# Shaping a minibinder for a PIN-family toxin

Our target is the PIN-family toxin component of a toxin-antitoxin system, or possibly one domain of it: MIVVVDTSVIISAALKRDSPPDLALEAALSPHNQMIISREVRDEYREVLFRPKFDRFAPVARRAQLLDTLVDAAILISVTIDIHECADPKDDKYLALAHAGRADVIVSSDDHLLRLHPWRGIAILNPKNFIARAAITPG

We start from this 68-residue minibinder: QLSEAARAELRALLRRLREAISSSSDPSRVAEAYIELVRFLKKNMGMRGRNVYFFIQRLLEADEDEDQ

This is the structural model for those sequences.
């Protein structure tokens, strides 16, 4: 599957090892899946991962290593389209990325994104539902 | 190399996952059974999460022996 991952899932994965968000991210990075990013999504990952409020939960070095892993493993998609469909406009970038990159799924814990499922043939799944789909999907 | 006790736990985790897949319309039950199996394989076999999903698919395709 071609996979887009919401920044909230990335943060949750960084903060708690072996949580459903962390295991969903590991599945998205597995050989049978391909994670995609855009410049806007990558920049948001960096901005949010390095907020000082996370220092008490995960070392800066670990969060930096996670970002490096994501940037190295994901395919960067050039997004030239505008989409304005989310109640929170900051979430439109995940829809734009998913459409431009022909994603099969967006993984998110955000109810505003989840209620759009399915969107233009793209599934929008929480971490647990993505894990279940990955479990039964042939590579 | 798994111990006899670890092999028994692996069979129980696989059985629970197969039951969740076959009898449940609730994706949360499938996900929970799958997550427990993933955690077991990482702890007991040193598997990386990215490869564990392929390995579980192979385990699910294997015939189940009632005498195991």
């Amino acid at each position: 599957m071609i996979v887009v991952v919401d920044t909230s899932v990335i943060i949750s994965a960084a903060l708690k090892r072996d949580s459903p968000p962390d295991l969903a991210l590991e599945a998205a990075l597995s050989p049978h899946n391909q994670m995609i990013i855009s410049r806007e999504v990558r920049d948001e990952y960096r901005e949010v991962l390095f907020r000082p409020k996370f220092d008490r939960f995960a070392p800066v070095a670990r969060r930096a290593q996670l970002l490096d892993t994501l940037v190295d493993a994901a395919i960067l998609i050039s997004v030239t389209i505008d989409i304005h469909e989310c109640a929170d406009p900051k979430d439109d970038k995940y829809l734009a990325l998913a459409h431009a990159g022909r994603a099969d799924v967006i993984v998110s814990s955000d109810d505003h994104l989840l209620r759009l499922h399915p969107w233009r043939g793209i599934a929008i799944l929480n971490p647990k539902n993505f894990i279940a789909r990955a479990a039964i999907t042939p590579g | 190399q798994l111990s006899e006790a670890a092999r028994a736990e692996l069979r129980a985790l696989l059985r629970r996952l197969r039951e969740a897949i076959s009898s449940s319309s609730d994706p949360s039950r499938v996900a929970e059974a799958y997550i427990e199996l993933v955690r077991f394989l990482k702890k007991n076999m040193g598997m990386r999460g990215r490869n564990v999903y392929f390995f579980i698919q192979r385990l699910l395709e294997a015939d189940e022996d009632e005498d195991q």

The site on the target is mostly helical. It offers nonpolar side chains such as L23, L29, I131 and I136, several small alanines, the acids D18, D22 and E26, the basic K128, and a loop containing S30, P31 and H32.

Every structure and binding effect you will meet here comes from computation, and none from experiment. The starting design has no reliably predicted position on the target. We make each mutant from the best design so far and compare it with that design.

## V30->I and Y53->F

The predicted outcome of V30->I with Y53->F is a gain in binding. The binder now settles into a definite position: I30, on helix 2, rests on target A132, while F53, on helix 3, lies against target L23, E26 and A27. Both substitutions add nonpolar character, which may suit these surfaces, but we cannot divide the credit. We keep both.

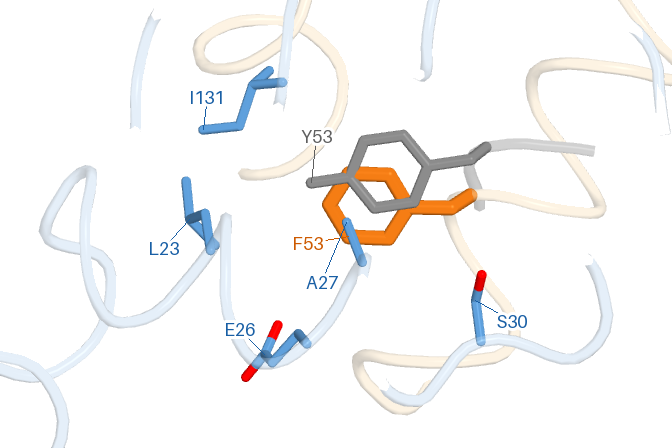
Y53->F near target L23, E26 and A27, with the old side chain gray, the new one orange and target residues blue. These views use one predicted model apiece and draw its polar contacts as dashes; some don't hold up in repeat predictions, and the text doesn't count them.

## N51->M and F54->A

In terms of predicted binding, N51->M with F54->A improves on the best design so far. Position 51 has no stable contact before or after. F54 leans on target H32, whereas the alanine only grazes target P31 and H32. Less bulk may let that loop sit more comfortably, though the contacts give no clear explanation. Both substitutions stay.

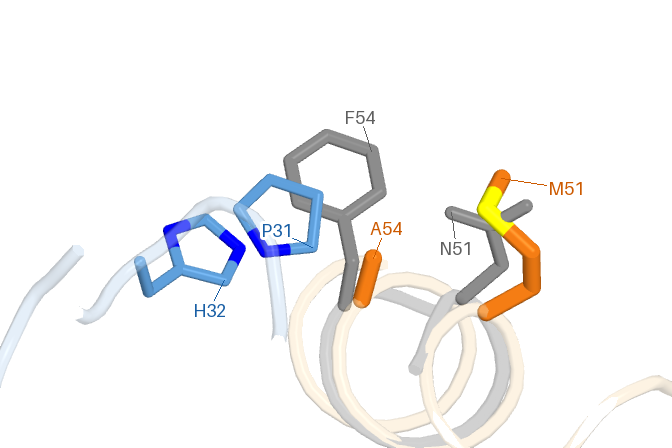
F54->A and N51->M, with target P31 and H32.

## I21->E and A31->E

The mutant with I21->E and A31->E has far lower predicted affinity. Beforehand, I21 sits against target I136 and A31 against target K128; afterward, the binder cannot be placed with confidence. You might expect glutamate to welcome a nearby lysine, but putting charges into close packing probably costs too much. We discard the pair.

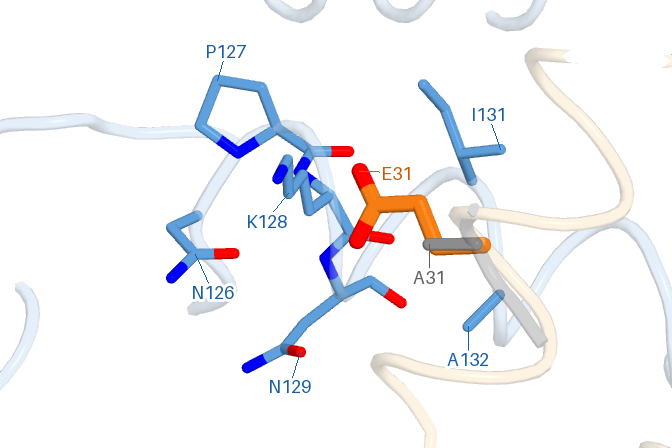
A31->E laid onto the earlier design's pose, near target K128, I131 and A132.

## K42->E

For K42->E, the computed outcome is a loss of binding. The lysine forms salt bridges with target D18 and E26, and glutamate replaces them with a negative charge close to D18. New contacts elsewhere, from A31 to target I131 and from the R50 backbone to target E26, do not compensate. This acidic patch appears to want a positive partner, so K42 stays.

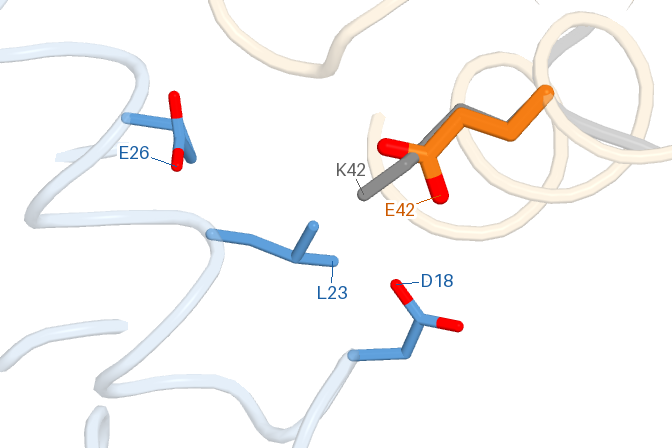
K42->E beside target D18, L23 and E26.

## P27->D and K42->I

In modelled binding, P27->D with K42->I is a large step backward, and we drop it. P27 only brushes target N129 and A132, while K42 bridges target D18 and E26. With both replaced, no dependable pose remains. Isoleucine cannot form salt bridges, which makes it a likely culprit, although the aspartate may contribute.

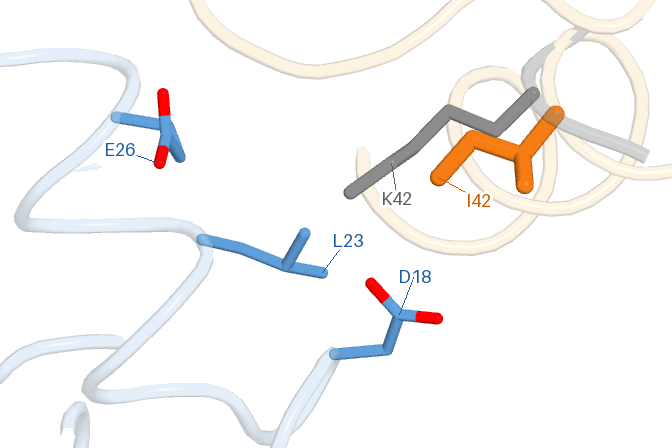
K42->I with target D18, L23 and E26.

## R39->Y and R50->V

With R39->Y and R50->V, predicted affinity is similar to that of the best design so far. Tyrosine preserves the arginine's hydrogen bond to the backbone of target D18 and adds packing against target D18 and L23. Valine retains the contact with target L29 and adds target E26. Neither arginine seems essential, but the extra contacts bring no evident benefit, so we leave the design unchanged.

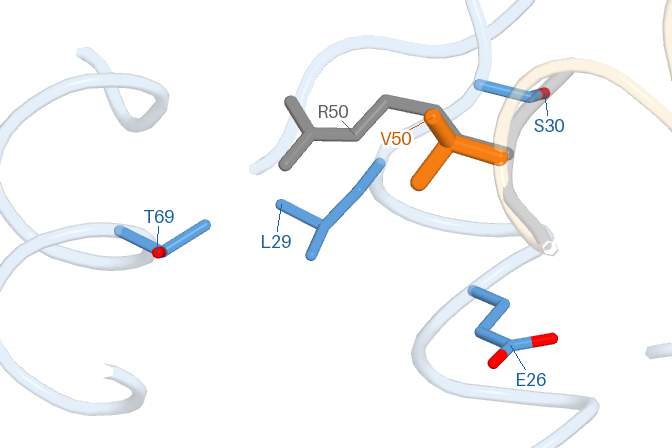
R50->V near target E26, L29, S30 and T69.

## V38->F and R50->Q

The expected result of V38->F with R50->Q is a loss of binding. Phenylalanine presses on target L23, which valine hardly reaches. Q50 still meets target L29, and its backbone hydrogen bonds to target E26. Meanwhile, binder F53 shifts from target L23 and E26 to S30 and A134, suggesting that the added bulk disturbs the fit. We take neither substitution.

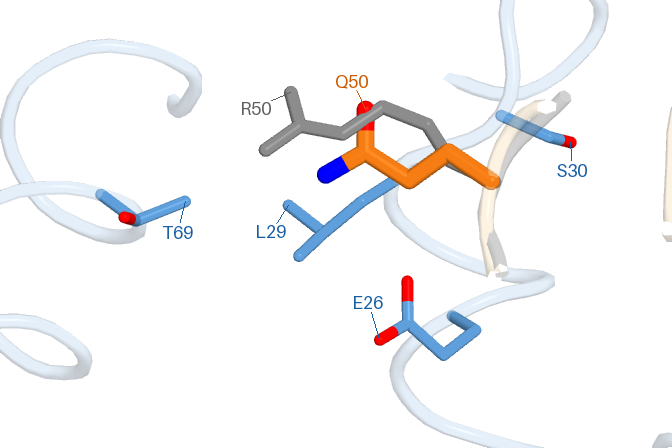
R50->Q near target E26, L29, S30 and T69.

## S28->E and E32->D

For predicted binding, S28->E with E32->D is a step forward. S28 has no lasting contact and E32 only skims target K128, but E28 and D32 each form a salt bridge with that lysine. One helical turn apart, the two acids seem well placed to share its positive charge. We carry both forward.

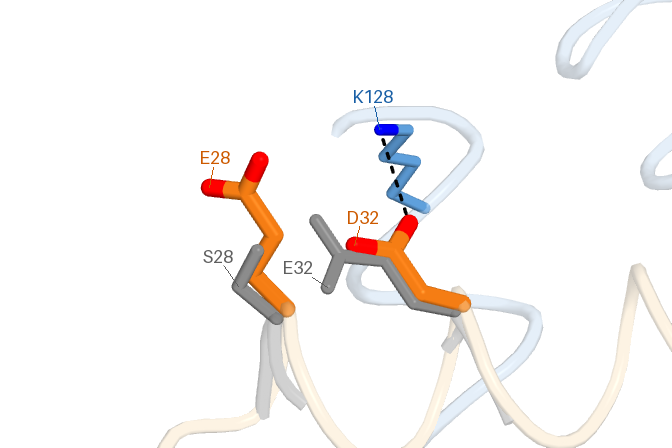
E32->D and S28->E beside target K128.

## I30->L and D32->W

The mutant carrying I30->L and D32->W has much lower computed affinity. Leucine keeps the contact with target A132 and also reaches A135. Tryptophan lies against target K128 but gives up the aspartate's salt bridge. That lost pairing may explain the drop, as may the different branching at position 30. We set this mutant aside.

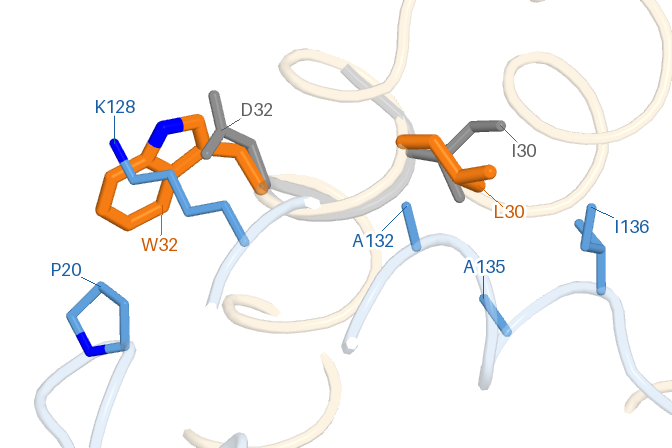
I30->L and D32->W, with target K128, A132 and A135.

## P27->L, F53->Y and Q57->F

The predicted outcome of P27->L, F53->Y and Q57->F is a large loss of binding. Leucine sits more fully on target N129 and A132 than proline does. Y53 keeps target A27 but trades L23 and E26 for S30. F57 touches target H32 and P138, without glutamine's hydrogen bond to the target T137 backbone. Any of the three could be responsible, and none is kept.

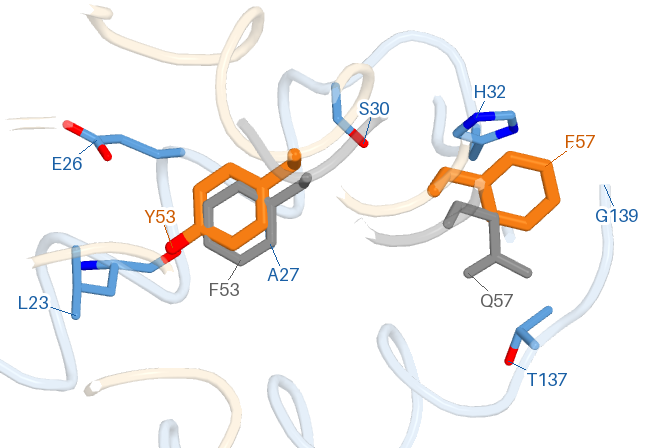
F53->Y and Q57->F among target L23, A27, S30, H32 and T137.

## A31->S and F53->Q

In terms of computed binding, A31->S with F53->Q is a major setback. Serine stays against target K128 and adds I131, and binder P27 now rests on target N129. Glutamine meets target A27 and S30 but abandons L23 and E26. Losing the ring's packing without gaining a hydrogen bond is a plausible cause, though serine's polarity could also matter. We discard both.

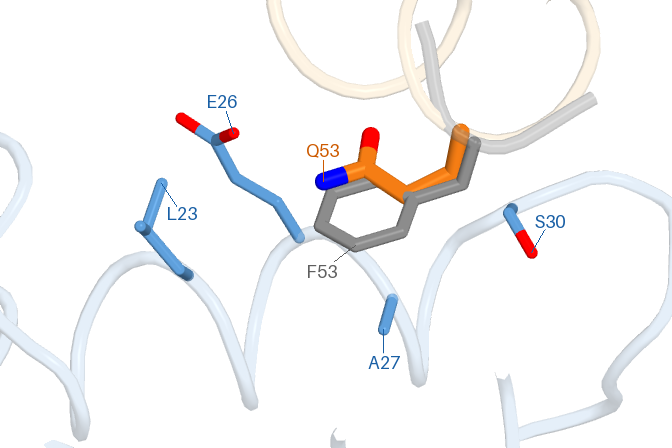
F53->Q beside target L23, E26, A27 and S30.

## G49->A and M51->Q

With G49->A and M51->Q, expected affinity is lower. Alanine makes fuller contact with target E26 than glycine does. M51 by now rests on target P31 in the best design so far, and glutamine loses that contact. Perhaps the nonpolar pairing matters, or the added methyl crowds target E26. We retain G49 and M51.

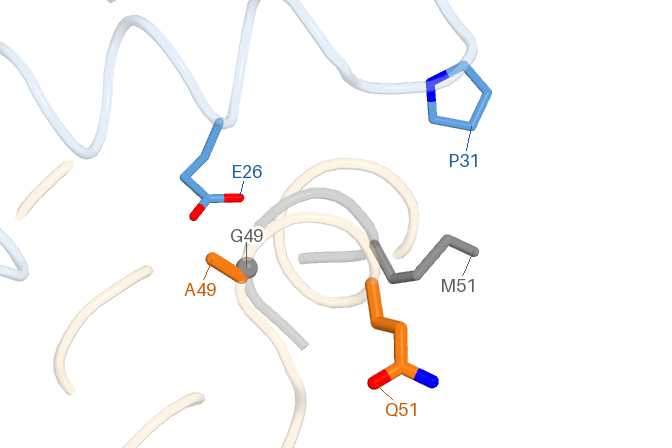
G49->A and M51->Q, with target E26 and P31.

## I30->Q, A31->G and E61->K

Together, I30->Q, A31->G and E61->K bring a predicted loss of binding. The packing of I30 on target A132 and of A31 on target K128 fades to glancing contact, and K61 loses glutamate's hydrogen bond to the target G139 backbone. Binder P27, D32 and Q57 pick up interactions with target N129, K128 and A134 respectively, apparently too little to offset this. We pass over all three substitutions.

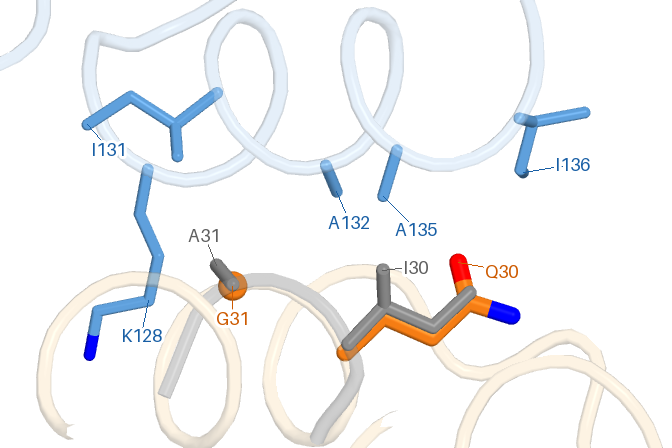
A31->G and I30->Q near target K128, A132 and I136.

## I30->Y

In modelled binding, I30->Y falls far behind the best design so far. Isoleucine fits against target A132, whereas tyrosine leaves the binder without a trustworthy pose. Because this substitution comes alone, we can assign the effect to position 30, where a large ring with a polar tip probably does not fit. I30 stays.

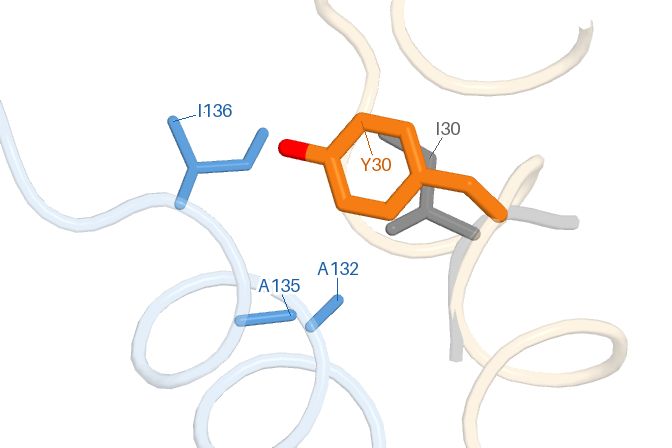
I30->Y beside target A132, A135 and I136.

## V38->A

The V38->A mutant has higher predicted affinity. Notice that the smaller alanine packs against target L23, which valine scarcely touches. Binder A31, I35 and K42 also gain packing on target I131, K128 and D18 respectively, although Y34 loses target A135 and F53 loses target E26. Trimming the side chain may let helix 2 settle closer. We adopt A38.

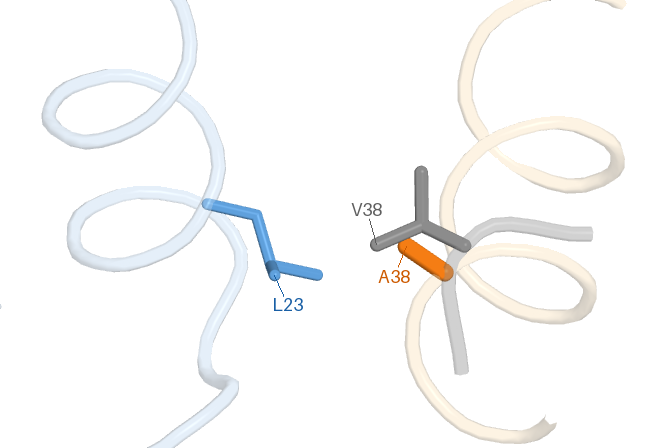
V38->A next to target L23.

## N44->R, F53->N and Q57->L

In terms of predicted binding, combining N44->R, F53->N and Q57->L is an improvement. At this stage F53 lies against target A27, S30, H32 and A134. Asparagine keeps the packing on the first two and forms hydrogen bonds to target S30 and the A134 backbone. L57 holds on to target H32 and adds A135, while position 44 has no stable contact either way.

Elsewhere, binder Y34 regains target A135, and K42 adds a salt bridge to target D22. A short polar side chain at 53 and a nonpolar neighbor at 57 may complement each other, but their effects are not separated. All three substitutions go forward.

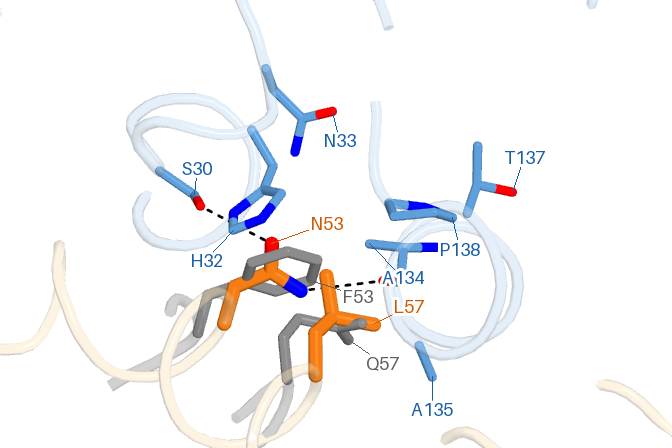
F53->N and Q57->L among target S30, H32, A134 and A135.

## A38->M and A54->T

Computed affinity is far lower with A38->M and A54->T. A38 sits on target L23, and A54 lightly touches target S30, P31 and H32; enlarging both leaves the binder's placement uncertain. Crowding at 38 would agree with what we saw for valine and phenylalanine, though threonine may share the blame. We keep the alanines.

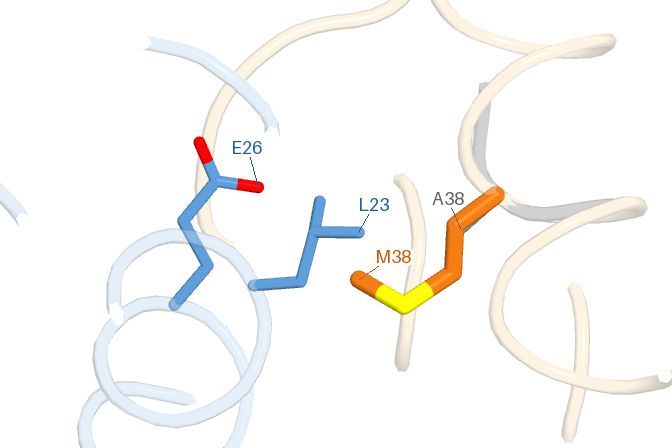
A38->M near target L23 and E26.

## N53->F and L57->G

The modelled outcome of N53->F with L57->G is a steep loss of binding. Phenylalanine returns to target L23, E26 and A27 at the expense of asparagine's hydrogen bonds. Glycine lets go of target H32 and A135 and may also destabilize the helix. Binder A38 loses target L23, and K42 loses its bridge to target D22. Since F53 served in earlier designs, its value probably depends on its neighbors. We drop the pair.

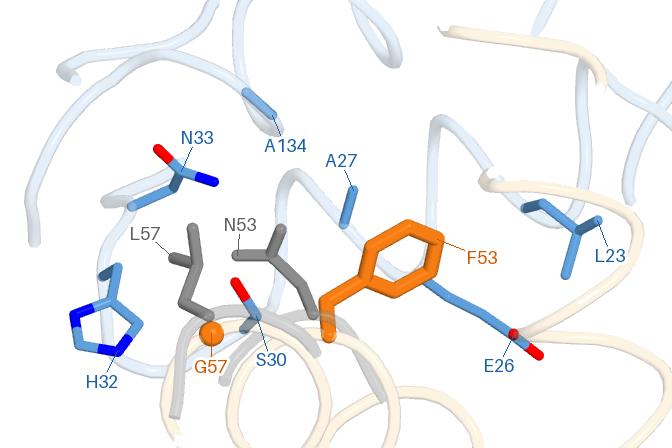
N53->F and L57->G among target L23, E26, A27, S30, H32 and A134.

## I35->W and G49->R

For expected binding, I35->W with G49->R is a long step backward. I35 nestles among target P20, L23, K128 and I131, while G49 just reaches target E26. The mutant has no convincing pose, plausibly because one or both of these much larger side chains lack room. Neither is retained.

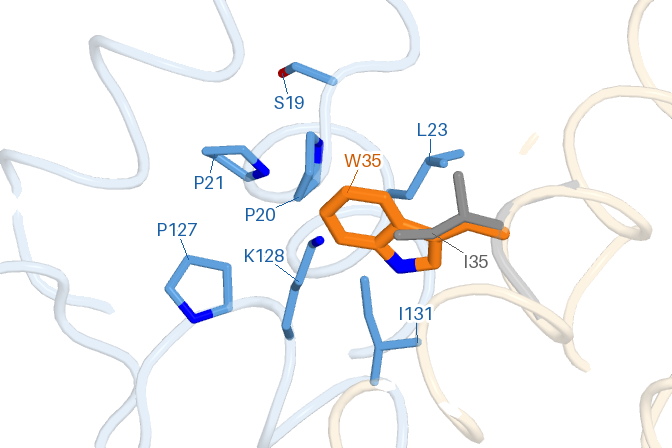
I35->W laid onto the earlier design's pose, among target P20, L23, K128 and I131.

## The resulting design

The best design overall is the one completed by N44->R, F53->N and Q57->L. It also carries S28->E, V30->I, E32->D, V38->A, N51->M and F54->A. It is predicted to bind far better than the starting design, with a confidently modelled interface.

Here is its sequence: QLSEAARAELRALLRRLREAISSSSDPERIADAYIELARFLKKRMGMRGRMVNAFILRLLEADEDEDQ

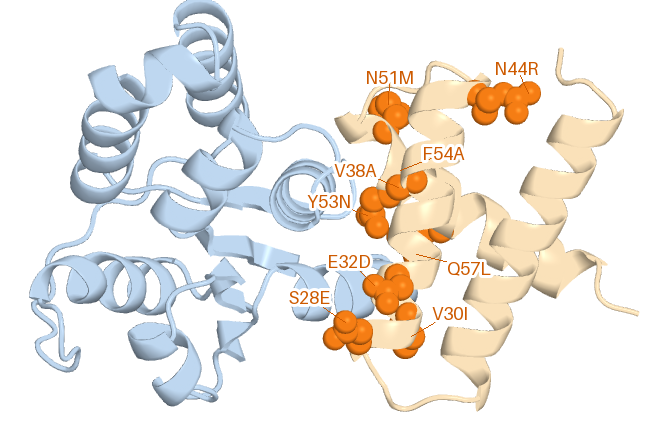
The whole final complex, with the target pale blue, the binder pale orange and side chains that differ from the start as orange spheres.

## What this target wants from a binder

The predictions favor a close-fitting, largely nonpolar face on helix 2: I30 on target A132, A31 on target K128 and I131, Y34 on target I131 and A135, I35 among target P20, L23, K128 and I131, and a small A38 on target L23. From helix 1, I21 adds packing on target I136.

They also favor complementary charges at either end of that face, with acids at binder 28 and 32 for target K128, and lysine at binder 42 for target D18, D22 and E26. On helix 3, the preferred combination is N53, hydrogen bonding to target S30 and the A134 backbone, with L57 against target H32 and A135. Binder positions 39 and 50 appear more tolerant.

The clearest things to avoid, each tested alone, are a negative charge at binder 42 and tyrosine at 30. With less certainty, because those substitutions came in groups, the predictions also discourage large side chains at 35 and 38, replacing A31, and removing the acid at 32 or the side chain at 57. Across these models, fit and charge pairing seem to count for more than added bulk.